Mutating an antibody Fv against a cryptochrome/photolyase family protein

The target is a cryptochrome/photolyase family protein from Chryseobacterium, possibly a single domain of it: MAKTVKHTAQLIFPHQLFEDTDYLDKSQPVFLIEEFLFFRQYSFHQQKIAFHRATMKFYENELKKAGFEVEYIESSSKFSDIRNLILKLEKENFTTIK

The starting Fv, numbered sequentially along each chain, is: VH: EVQLQESGPGLVKPSQSLSLTCTVTGYSNNTFVLWNWLRQLPGNKLEWMGYIFNIAYPAYNPSLKRRISITRDTSKNQFFLQLNSVTTEDTATYYCARLYIRVREISIYWGQGTSVTVSS VL: DIQMTQTTSSLSASLGDRVTISCRASQDIEDKLNWYQQKPDGTVKLLIYYATNLQSGVPSRFSGSGSGTDYSLTISNLDQDDIATYFCQQHYMYPSTFGGGTKLEIK

The two are predicted to dock like this:
Amino acid sequence: MAKTVKHTAQLIFPHQLFEDTDYLDKSQPVFLIEEFLFFRQYSFHQQKIAFHRATMKFYENELKKAGFEVEYIESSSKFSDIRNLILKLEKENFTTIK
Amino acid sequence: EVQLQESGPGLVKPSQSLSLTCTVTGYSNNTFVLWNWLRQLPGNKLEWMGYIFNIAYPAYNPSLKRRISITRDTSKNQFFLQLNSVTTEDTATYYCARLYIRVREISIYWGQGTSVTVSS
Amino acid sequence: DIQMTQTTSSLSASLGDRVTISCRASQDIEDKLNWYQQKPDGTVKLLIYYATNLQSGVPSRFSGSGSGTDYSLTISNLDQDDIATYFCQQHYMYPSTFGGGTKLEIK
């Protein structure tokens, strides 16, 4: 089986949970990110945090069912900060971000 | 070499919206860039206002709450600041900046700055 | 928010001098600190990133040092072109924050 070269990181943030996924390339990994500042804005609203996390976890499962390779980045991870995420992606040899 | 230039009105009335444009030249299209707005308030007080990553994901200083919006138009090599409901405390020099982040390198280029006064 | 403090707001020195500008963070920022030069006309450029790394095109007489909460910018062999205000910035936590600046004058 020919190995697919991973060079494009397909990022999905809160508010980008689109029903139609035709724009995504199944041969390249998807990163589903609980972006740090988005989740920080709800620090006093635990129900809103739980709602957003639940919808993102549901979306992760739907993408995996559709055959996508998905990595989920939790808000507690340092990679939920886009500046650190960029460095992670560079270290993993991604040259393109969508 | 990358150059940034801010443009927009220099005088805005209180309660109105401040709108600025950053025009980027000498630009190679790079997806590892954060497109920032900053301002310098009286007394040398530099404040990071926010950025937009790509065209779809802005991030904002919580101090500006829901008053700020940053957007980008790649077809024109421009990105924009909108600050709503301004007061005299928003009088500042406004800067746009291109932040490029790599493992062993940070590169940031600032625009020349544009002065905005909020006054009746 | 992380407070960045530059206790010296103004510094006067002679050409050829060596000066040191201090910056203190309210907590450990793990060397995620930049130094900027703002010329009198308002133009700003990056001098030092990650506390110690010299930006390309910046003269080697600029250097950065420090760790944890205490950081310094050193300018050796002071030149007329170094008349500026110098700012530190932490980028460890959101929001990114700046020191109050240190104005350097040549006497």
């Amino acid at each position: 089986m020919a190995k697919t070269v991973k060079h494009t990181a397909q990022l999905i943030f809160p508010h980008q949970l689109f029903e139609d996924t035709d724009y995504l390339d199944k041969s390249q990994p998807v990163f589903l990110i609980e972006e740090f500042l988005f989740f920080r804005q709800y620090s006093f609203h635990q129900q809103k945090i739980a709602f957003h996390r639940a919808t993102m976890k549901f979306y992760e499962n739907e993408l995996k069912k559709a055959g996508f390779e998905v990595e989920y980045i939790e808000s507690s991870s340092k990679f939920s900060d886009i500046r650190n995420l960029i460095l992670k992606l560079e270290k993993e040899n991604f040259t393109t971000i969508k | 070499e990358v150059q940034l230039q801010e443009s927009g009105p220099g005088l805005v009335k209180p309660s109105q919206s401040l709108s600025l444009t950053c025009t980027v030249t000498g630009y190679s299209n790079n997806t590892f860039v954060l497109w920032n707005w900053l301002r310098q308030l009286p007394g040398n007080k530099l404040e990071w206002m926010g950025y937009i990553f790509n065209i779809a994901y802005p991030a904002y200083n919580p101090s500006l709450k829901r008053r700020i919006s940053i957007t980008r138009d790649t077809s024109k090599n421009q990105f924009f600041l909108q600050l709503n409901s301004v007061t005299t405390e928003d009088t500042a020099t406004y800067y746009c900046a291109r932040l490029y982040i790599r493992v062993r390198e940070i590169s940031i280029y600032w625009g020349q700055g544009t002065s905005v006064t909020v006054s009746s | 928010d992380i407070q960045m403090t530059q206790t010296t707001s103004s510094l006067s020195a002679s050409l050829g001098d060596r000066v040191t500008i201090s910056c203190r963070a309210s907590q450990d920022i793990e060397d995620k600190l930049n130094w900027y030069q703002q010329k009198p006309d308002g133009t700003v450029k990056l001098l030092i990133y990650y506390a110690t790394n010299l930006q390309s095109g910046v003269p080697s007489r600029f250097s950065g040092s420090g760790s944890g909460t205490d950081y310094s910018l050193t300018i050796s062999n002071l030149d007329q072109d170094d008349i500026a205000t110098y700012f530190c910035q932490q980028h460890y936590m959101y929001p990114s924050t700046f020191g109050g600046g240190t104005k350097l004058e040549i006497k």

All structures and outcomes here are computed, so statements about binding describe predicted interface quality and rest on no experiment.

The first mutant is VH F32S/I101E. In the starting design, our initial reference, VH Phe32 lies against target Ile86, Thr95 and Ile97, and VH Ile101 against target Arg83 and Leu87. With these mutations, binding is predicted to be strongly disfavoured. No reliable binding pose emerges. Polar side chains probably suit this largely hydrophobic surface poorly, though the two effects cannot be separated.

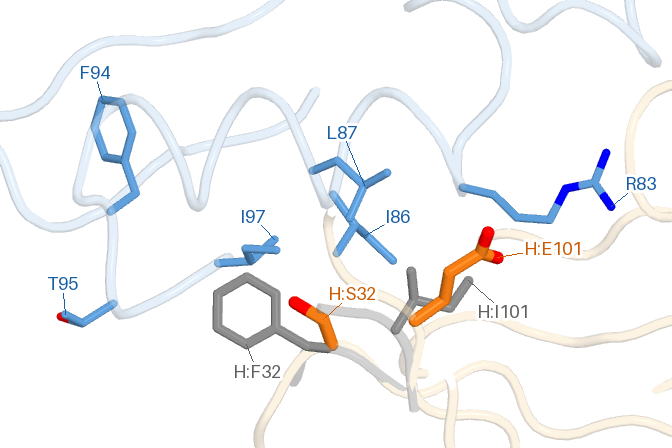
VH F32S/I101E laid onto the reference pose, with old side chains gray, new ones orange, and target Arg83, Ile86, Leu87, Thr95 and Ile97 blue. Here and below, any dashes link polar atoms that lie close in one sampled model; only those that persist from model to model count as bonds in the text.

VH N30T changes a CDR-H1 residue that has no stable contact with the target. The prediction places it level with the reference, which we keep. Threonine makes no lasting contact either, which probably explains the indifference.

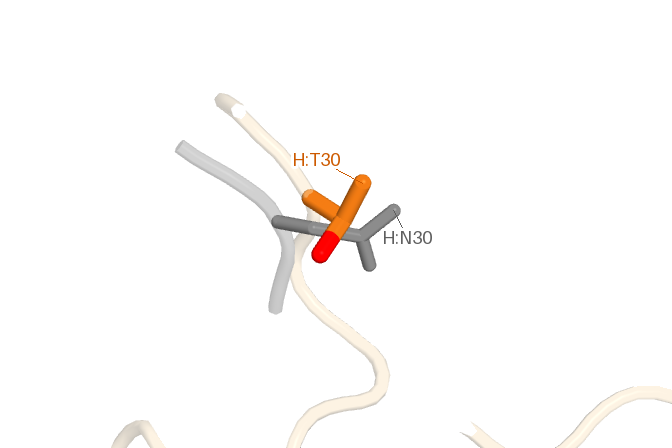
VH N30T, with no target residue near enough to draw.

Next, VH Y57W is paired with VL Y94E. VH Tyr57 touches target Phe13. VL Tyr94 rests on target Phe36, Leu37, Asp81 and Arg83, hydrogen bonds to the last two, and makes a backbone hydrogen bond with target Arg40. The predicted outcome is a large gain of affinity, and this mutant becomes the reference. VH Trp57 spreads over target Phe13, Pro14, Glu35, Phe38 and Ile82. VL Glu94 keeps the packing and forms a salt bridge with target Arg83, despite the like charges of target Glu35 and Asp81 nearby. Framework residues VH Trp48 and Pro62 also reach target Leu37. Both the broader ring and the charge pair plausibly help.

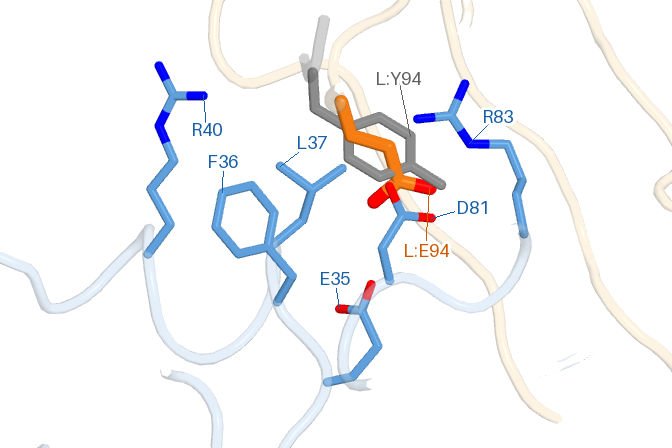
VL Y94E among target Glu35, Phe36, Leu37, Arg40, Asp81 and Arg83.

VH I101F puts a ring in CDR-H3, where isoleucine now only grazes target Arg83, Ile86 and Leu87. Compared with the reference, the mutant shows a loss of predicted affinity. The ring does pack against target Arg83 and Leu87, but VH Phe32 loses target Thr95 and VH Trp57 exchanges some partners. Added bulk here may disturb the fit elsewhere.

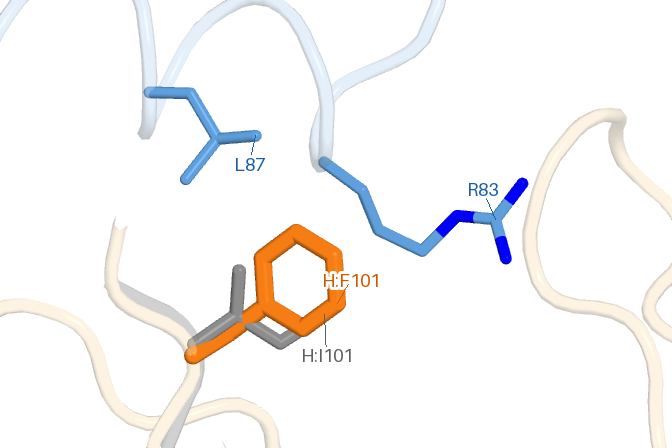
VH I101F beside target Arg83 and Leu87.

VH V103M replaces a valine that sits against target Leu87, Glu90 and Lys91, with a backbone hydrogen bond to Glu90. The change leaves predicted affinity about the same and is not kept. Methionine gives up target Leu87 but retains the other two contacts and the hydrogen bond, which may be enough.

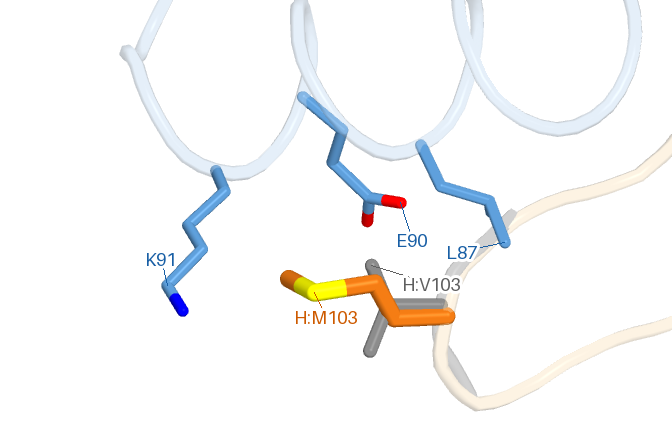
VH V103M beside target Leu87, Glu90 and Lys91.

VL E94I exchanges the CDR-L3 glutamate, which pairs with target Arg83 while lying near acidic target Glu35 and Asp81. My reading of the prediction is a loss of affinity. Isoleucine still meets target Phe36, Leu37 and Arg83, but the salt bridge is gone, as are VH framework contacts with target Leu37 and Gln41. The charge pair appears to outweigh the nearby repulsion.

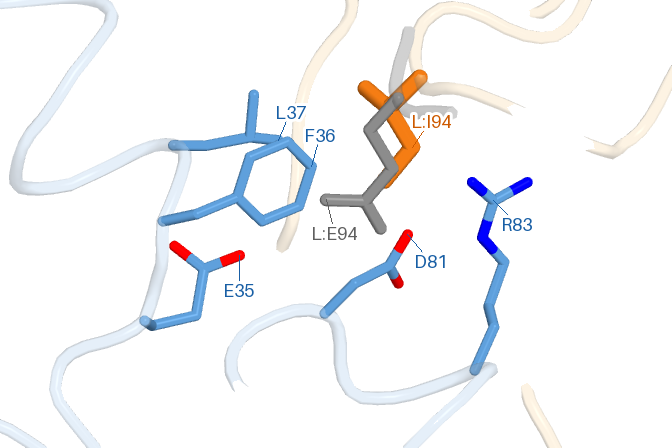
VL E94I with target Glu35, Phe36, Leu37, Asp81 and Arg83.

VL K32I/H91K alters two residues with faint contacts, VL Lys32 to target Asn84 and Leu87, and VL His91 to target Arg83. In this mutant, interaction is expected to be heavily disfavoured. The Fv cannot be placed with confidence. A lysine near target Arg83 could be repelled, but removing VL Lys32 could matter just as much.

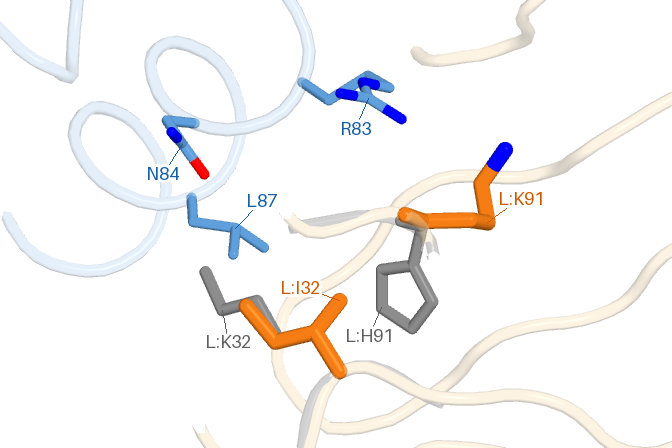
VL K32I/H91K laid onto the reference pose, near target Arg83, Asn84 and Leu87.

In VH N54G/I101Y, the original asparagine has no regular target partner, while the isoleucine brushes target Arg83, Ile86 and Leu87. The calculation puts the pair far below the reference, with no dependable pose. This fits the earlier difficulty with a ring at VH 101, although glycine may also loosen CDR-H2.

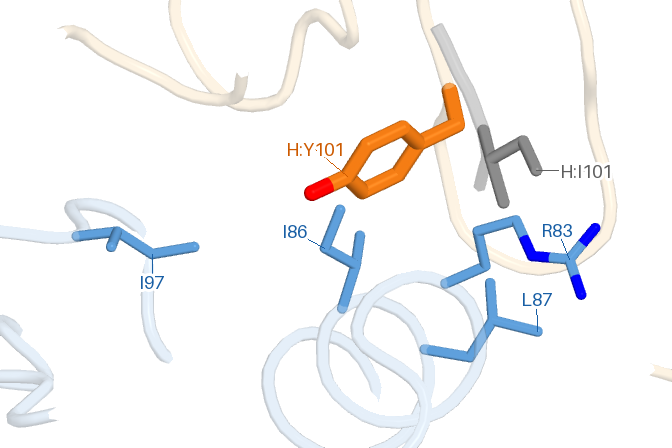
VH I101Y laid onto the reference pose, near target Arg83, Ile86, Leu87 and Ile97.

VH F32L/F53V makes two aromatic residues aliphatic. VH Phe32 covers target Ile86, Thr95 and Ile97, and VH Phe53 covers target Leu11, Phe13, Ile82, Ile86 and Ile97. The predicted outcome is a large loss of affinity. Leucine holds only target Ile97, and valine scarcely reaches target Ile82. Hydrophobic character alone seems insufficient, since the smaller side chains cannot span this patch.

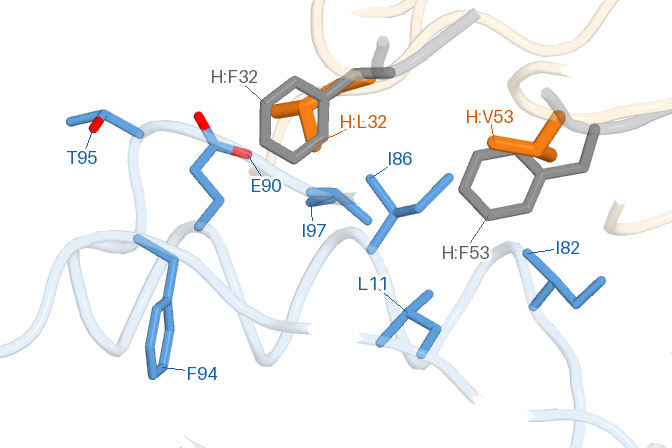
VH F32L/F53V with target Leu11, Ile82, Ile86, Thr95 and Ile97.

VH Y51W enlarges a CDR-H2 residue that leans on target Ile82 and Arg83. Relative to the reference, the mutant has lower modelled affinity. Tryptophan keeps only target Ile82, while VH Phe53 loses target Leu11 and VH Trp57 loses target Ile82. The larger ring probably unsettles its neighbours.

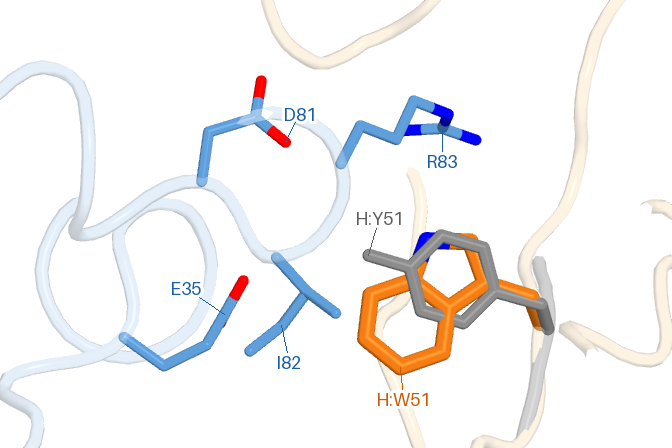
VH Y51W near target Glu35, Asp81, Ile82 and Arg83.

VH A56Q comes together with VL S96W. The alanine just reaches target Gln16, and the serine just reaches target Arg83. These changes sharply decrease predicted affinity. Glutamine packs against target Phe13 and tryptophan against target Arg83, yet VH Phe32, Leu34 and Trp48 each lose a partner. Making room for the new side chains may cost established packing, though neither mutation can be singled out.

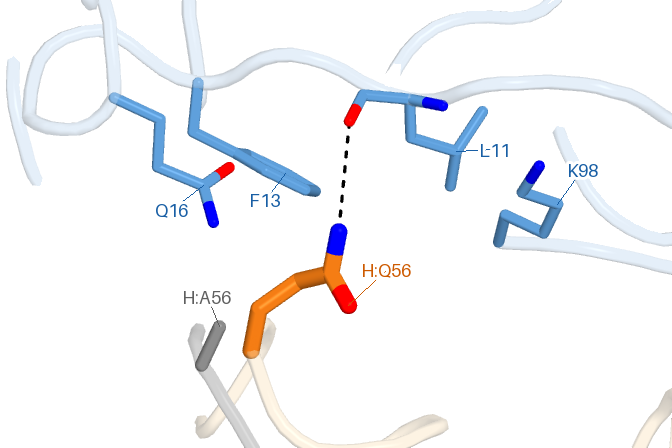
VH A56Q near target Leu11, Phe13, Gln16 and Lys98.

In VH L34F/I101S, the original leucine packs against target Arg83 and Ile86, and the isoleucine skims the same helix. I read the prediction as a large loss of affinity. Phenylalanine contacts target Ile82 and Arg83, serine hardly meets target Ile86 and Leu87, and VH Phe32 and Phe53 both shed contacts. Together the mutations probably spoil the fit around the helix.

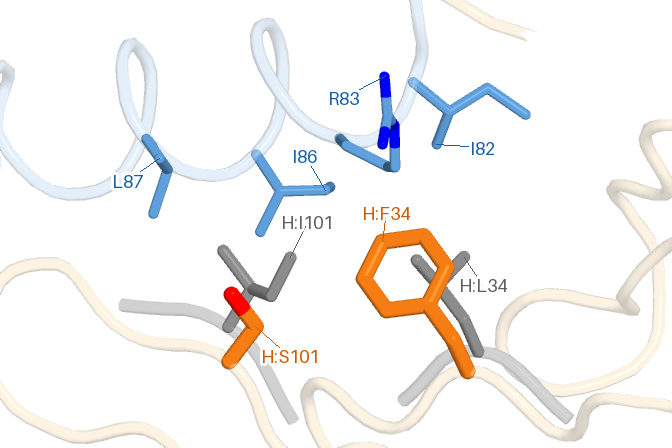
VH L34F/I101S against target Ile82, Arg83, Ile86 and Leu87.

VL K32M changes only the CDR-L1 lysine that lightly touches target Asn84 and Leu87. Binding of this mutant is predicted to be strongly disfavoured, and no convincing pose appears. Both mutants with a hydrophobic residue here fare badly, suggesting that the lysine matters, but its sparse contacts do not explain why.

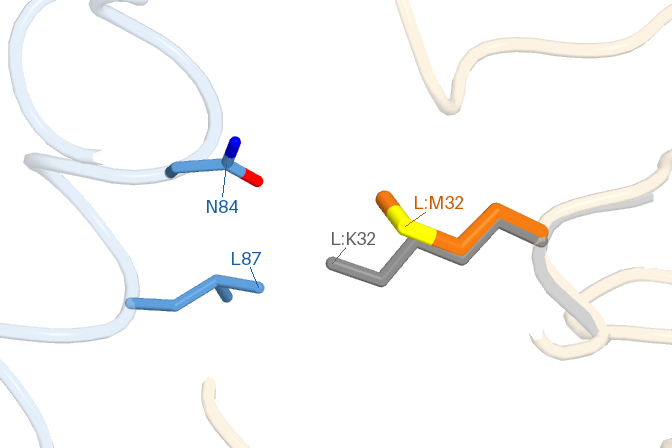
VL K32M laid onto the reference pose, near target Asn84 and Leu87.

VH V103I adds one carbon to the valine facing target Leu87, Glu90 and Lys91. The prediction ranks it far below the reference. The Fv shifts, bringing isoleucine against target Leu89, Glu90 and Phe94 through Ile97, without the backbone hydrogen bond. Since methionine is tolerated, size alone is not the cause; perhaps a flexible chain adapts where a larger branched one cannot.

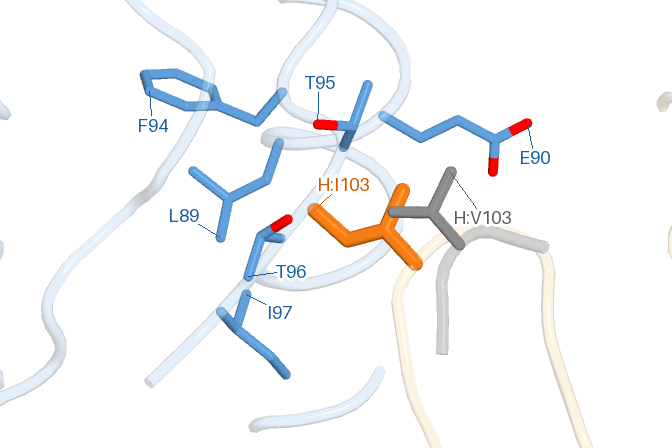
VH V103I, with the reference laid onto the new pose, near target Leu89, Glu90 and Phe94 through Ile97.

VH A56G removes the methyl group from a CDR-H2 residue in marginal contact with target Gln16. The predicted outcome is a gain of affinity, and the mutant becomes the reference. Glycine itself has no persistent contact, but neighbouring VH Ile55 now lies on target Leu11 and Ile97, while VH Trp57 releases target Ile82. Glycine's small size or backbone freedom may let the loop settle against the target's strands.

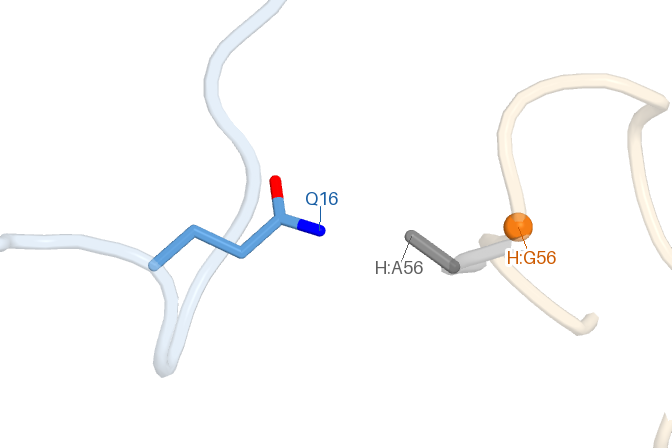
VH A56G beside target Gln16.

VH I55M replaces that isoleucine on target Leu11 and Ile97. Compared with the reference, the mutant shows a large loss of predicted affinity. Methionine goes to target Phe13 and His15, the pose moves, and VH Phe32 and Leu34 both leave target Ile86. The compact isoleucine may help hold the Fv in register.

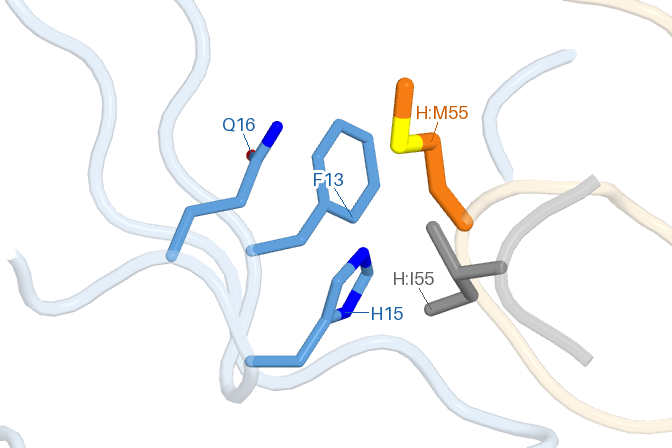
VH I55M, with the reference laid onto the new pose, near target Phe13, His15 and Gln16.

VL Y92Q replaces a tyrosine at the fringe of target Asp81, Arg83 and Asn84. The change does not appreciably alter predicted affinity, and the reference stays. Glutamine only brushes target Arg83, so the ring probably contributes little.

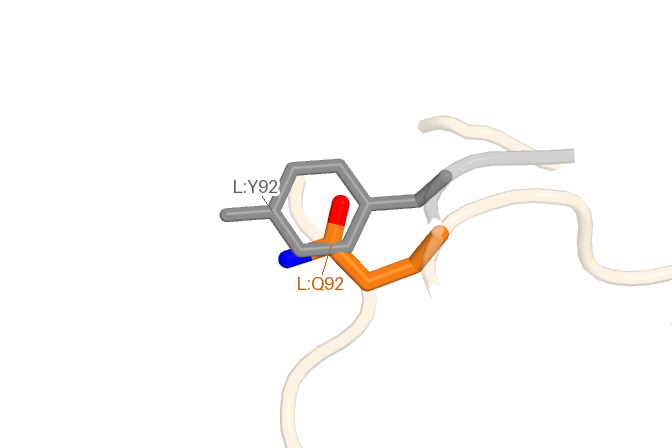
VL Y92Q, with no target residue within drawing range.

VL E94I is now made alongside VH Gly56, with the glutamate still bridging to target Arg83. My reading is again a loss of predicted affinity. Isoleucine packs against target Phe36, Leu37 and Arg83 but cannot pair charges, and VH Trp48 again loses target Leu37. The same result in two backgrounds supports a role for the salt bridge.

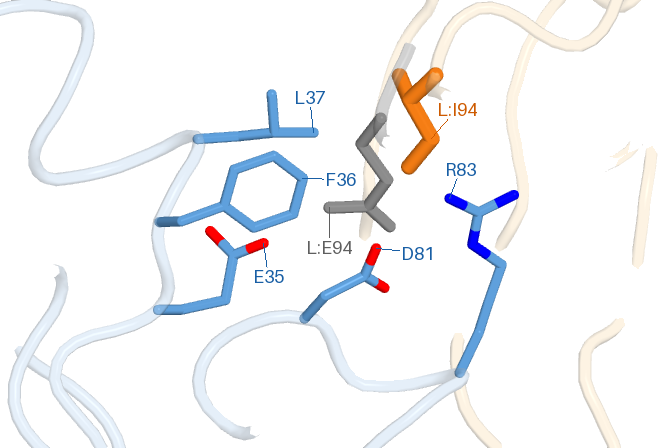
VL E94I among target Glu35, Phe36, Leu37, Asp81 and Arg83.

The best design overall carries VH Y57W/A56G and VL Y94E. It is predicted to bind far better than the start, with moderate confidence in the modelled interface. Its sequence is: VH: EVQLQESGPGLVKPSQSLSLTCTVTGYSNNTFVLWNWLRQLPGNKLEWMGYIFNIGWPAYNPSLKRRISITRDTSKNQFFLQLNSVTTEDTATYYCARLYIRVREISIYWGQGTSVTVSS VL: DIQMTQTTSSLSASLGDRVTISCRASQDIEDKLNWYQQKPDGTVKLLIYYATNLQSGVPSRFSGSGSGTDYSLTISNLDQDDIATYFCQQHYMEPSTFGGGTKLEIK

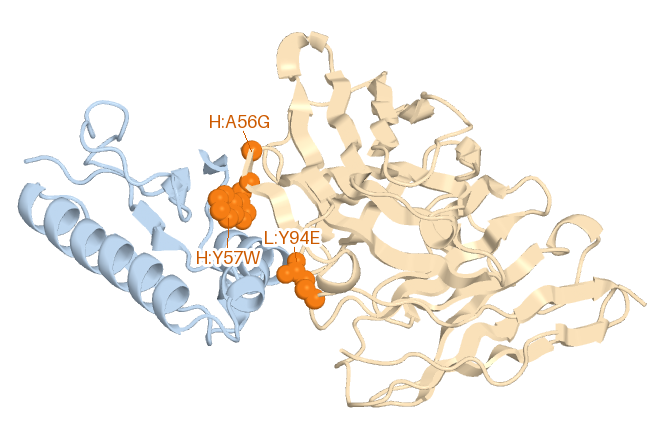
The final complex, with the target pale blue, the binder pale orange, and side chains that differ from the start as orange spheres.

Against this target, the predictions favour broad hydrophobic coverage: aromatic VH Phe32 and Phe53, with branched VH Ile55, over the patch formed by target Leu11, Ile82, Ile86 and Ile97, and VH Trp57 over target Phe13, Pro14 and Phe38. Glycine is preferred at VH 56. Around target Arg83, they favour glutamate at VL 94 for a salt bridge, with packing from VH Leu34, Tyr51 and Ile101. Target Glu90 is met by a salt bridge from VH Arg102 and a backbone hydrogen bond with VH 103, where valine or methionine serves.

The predictions argue against shrinking both phenylalanines, a ring at VH 101, tryptophan at VH 51, methionine at VH 55, isoleucine at VH 103 or VL 94, and hydrophobic replacements for VL Lys32. Extra bulk often seems to buy a local contact at the expense of others, so judge each mutation by the whole interface.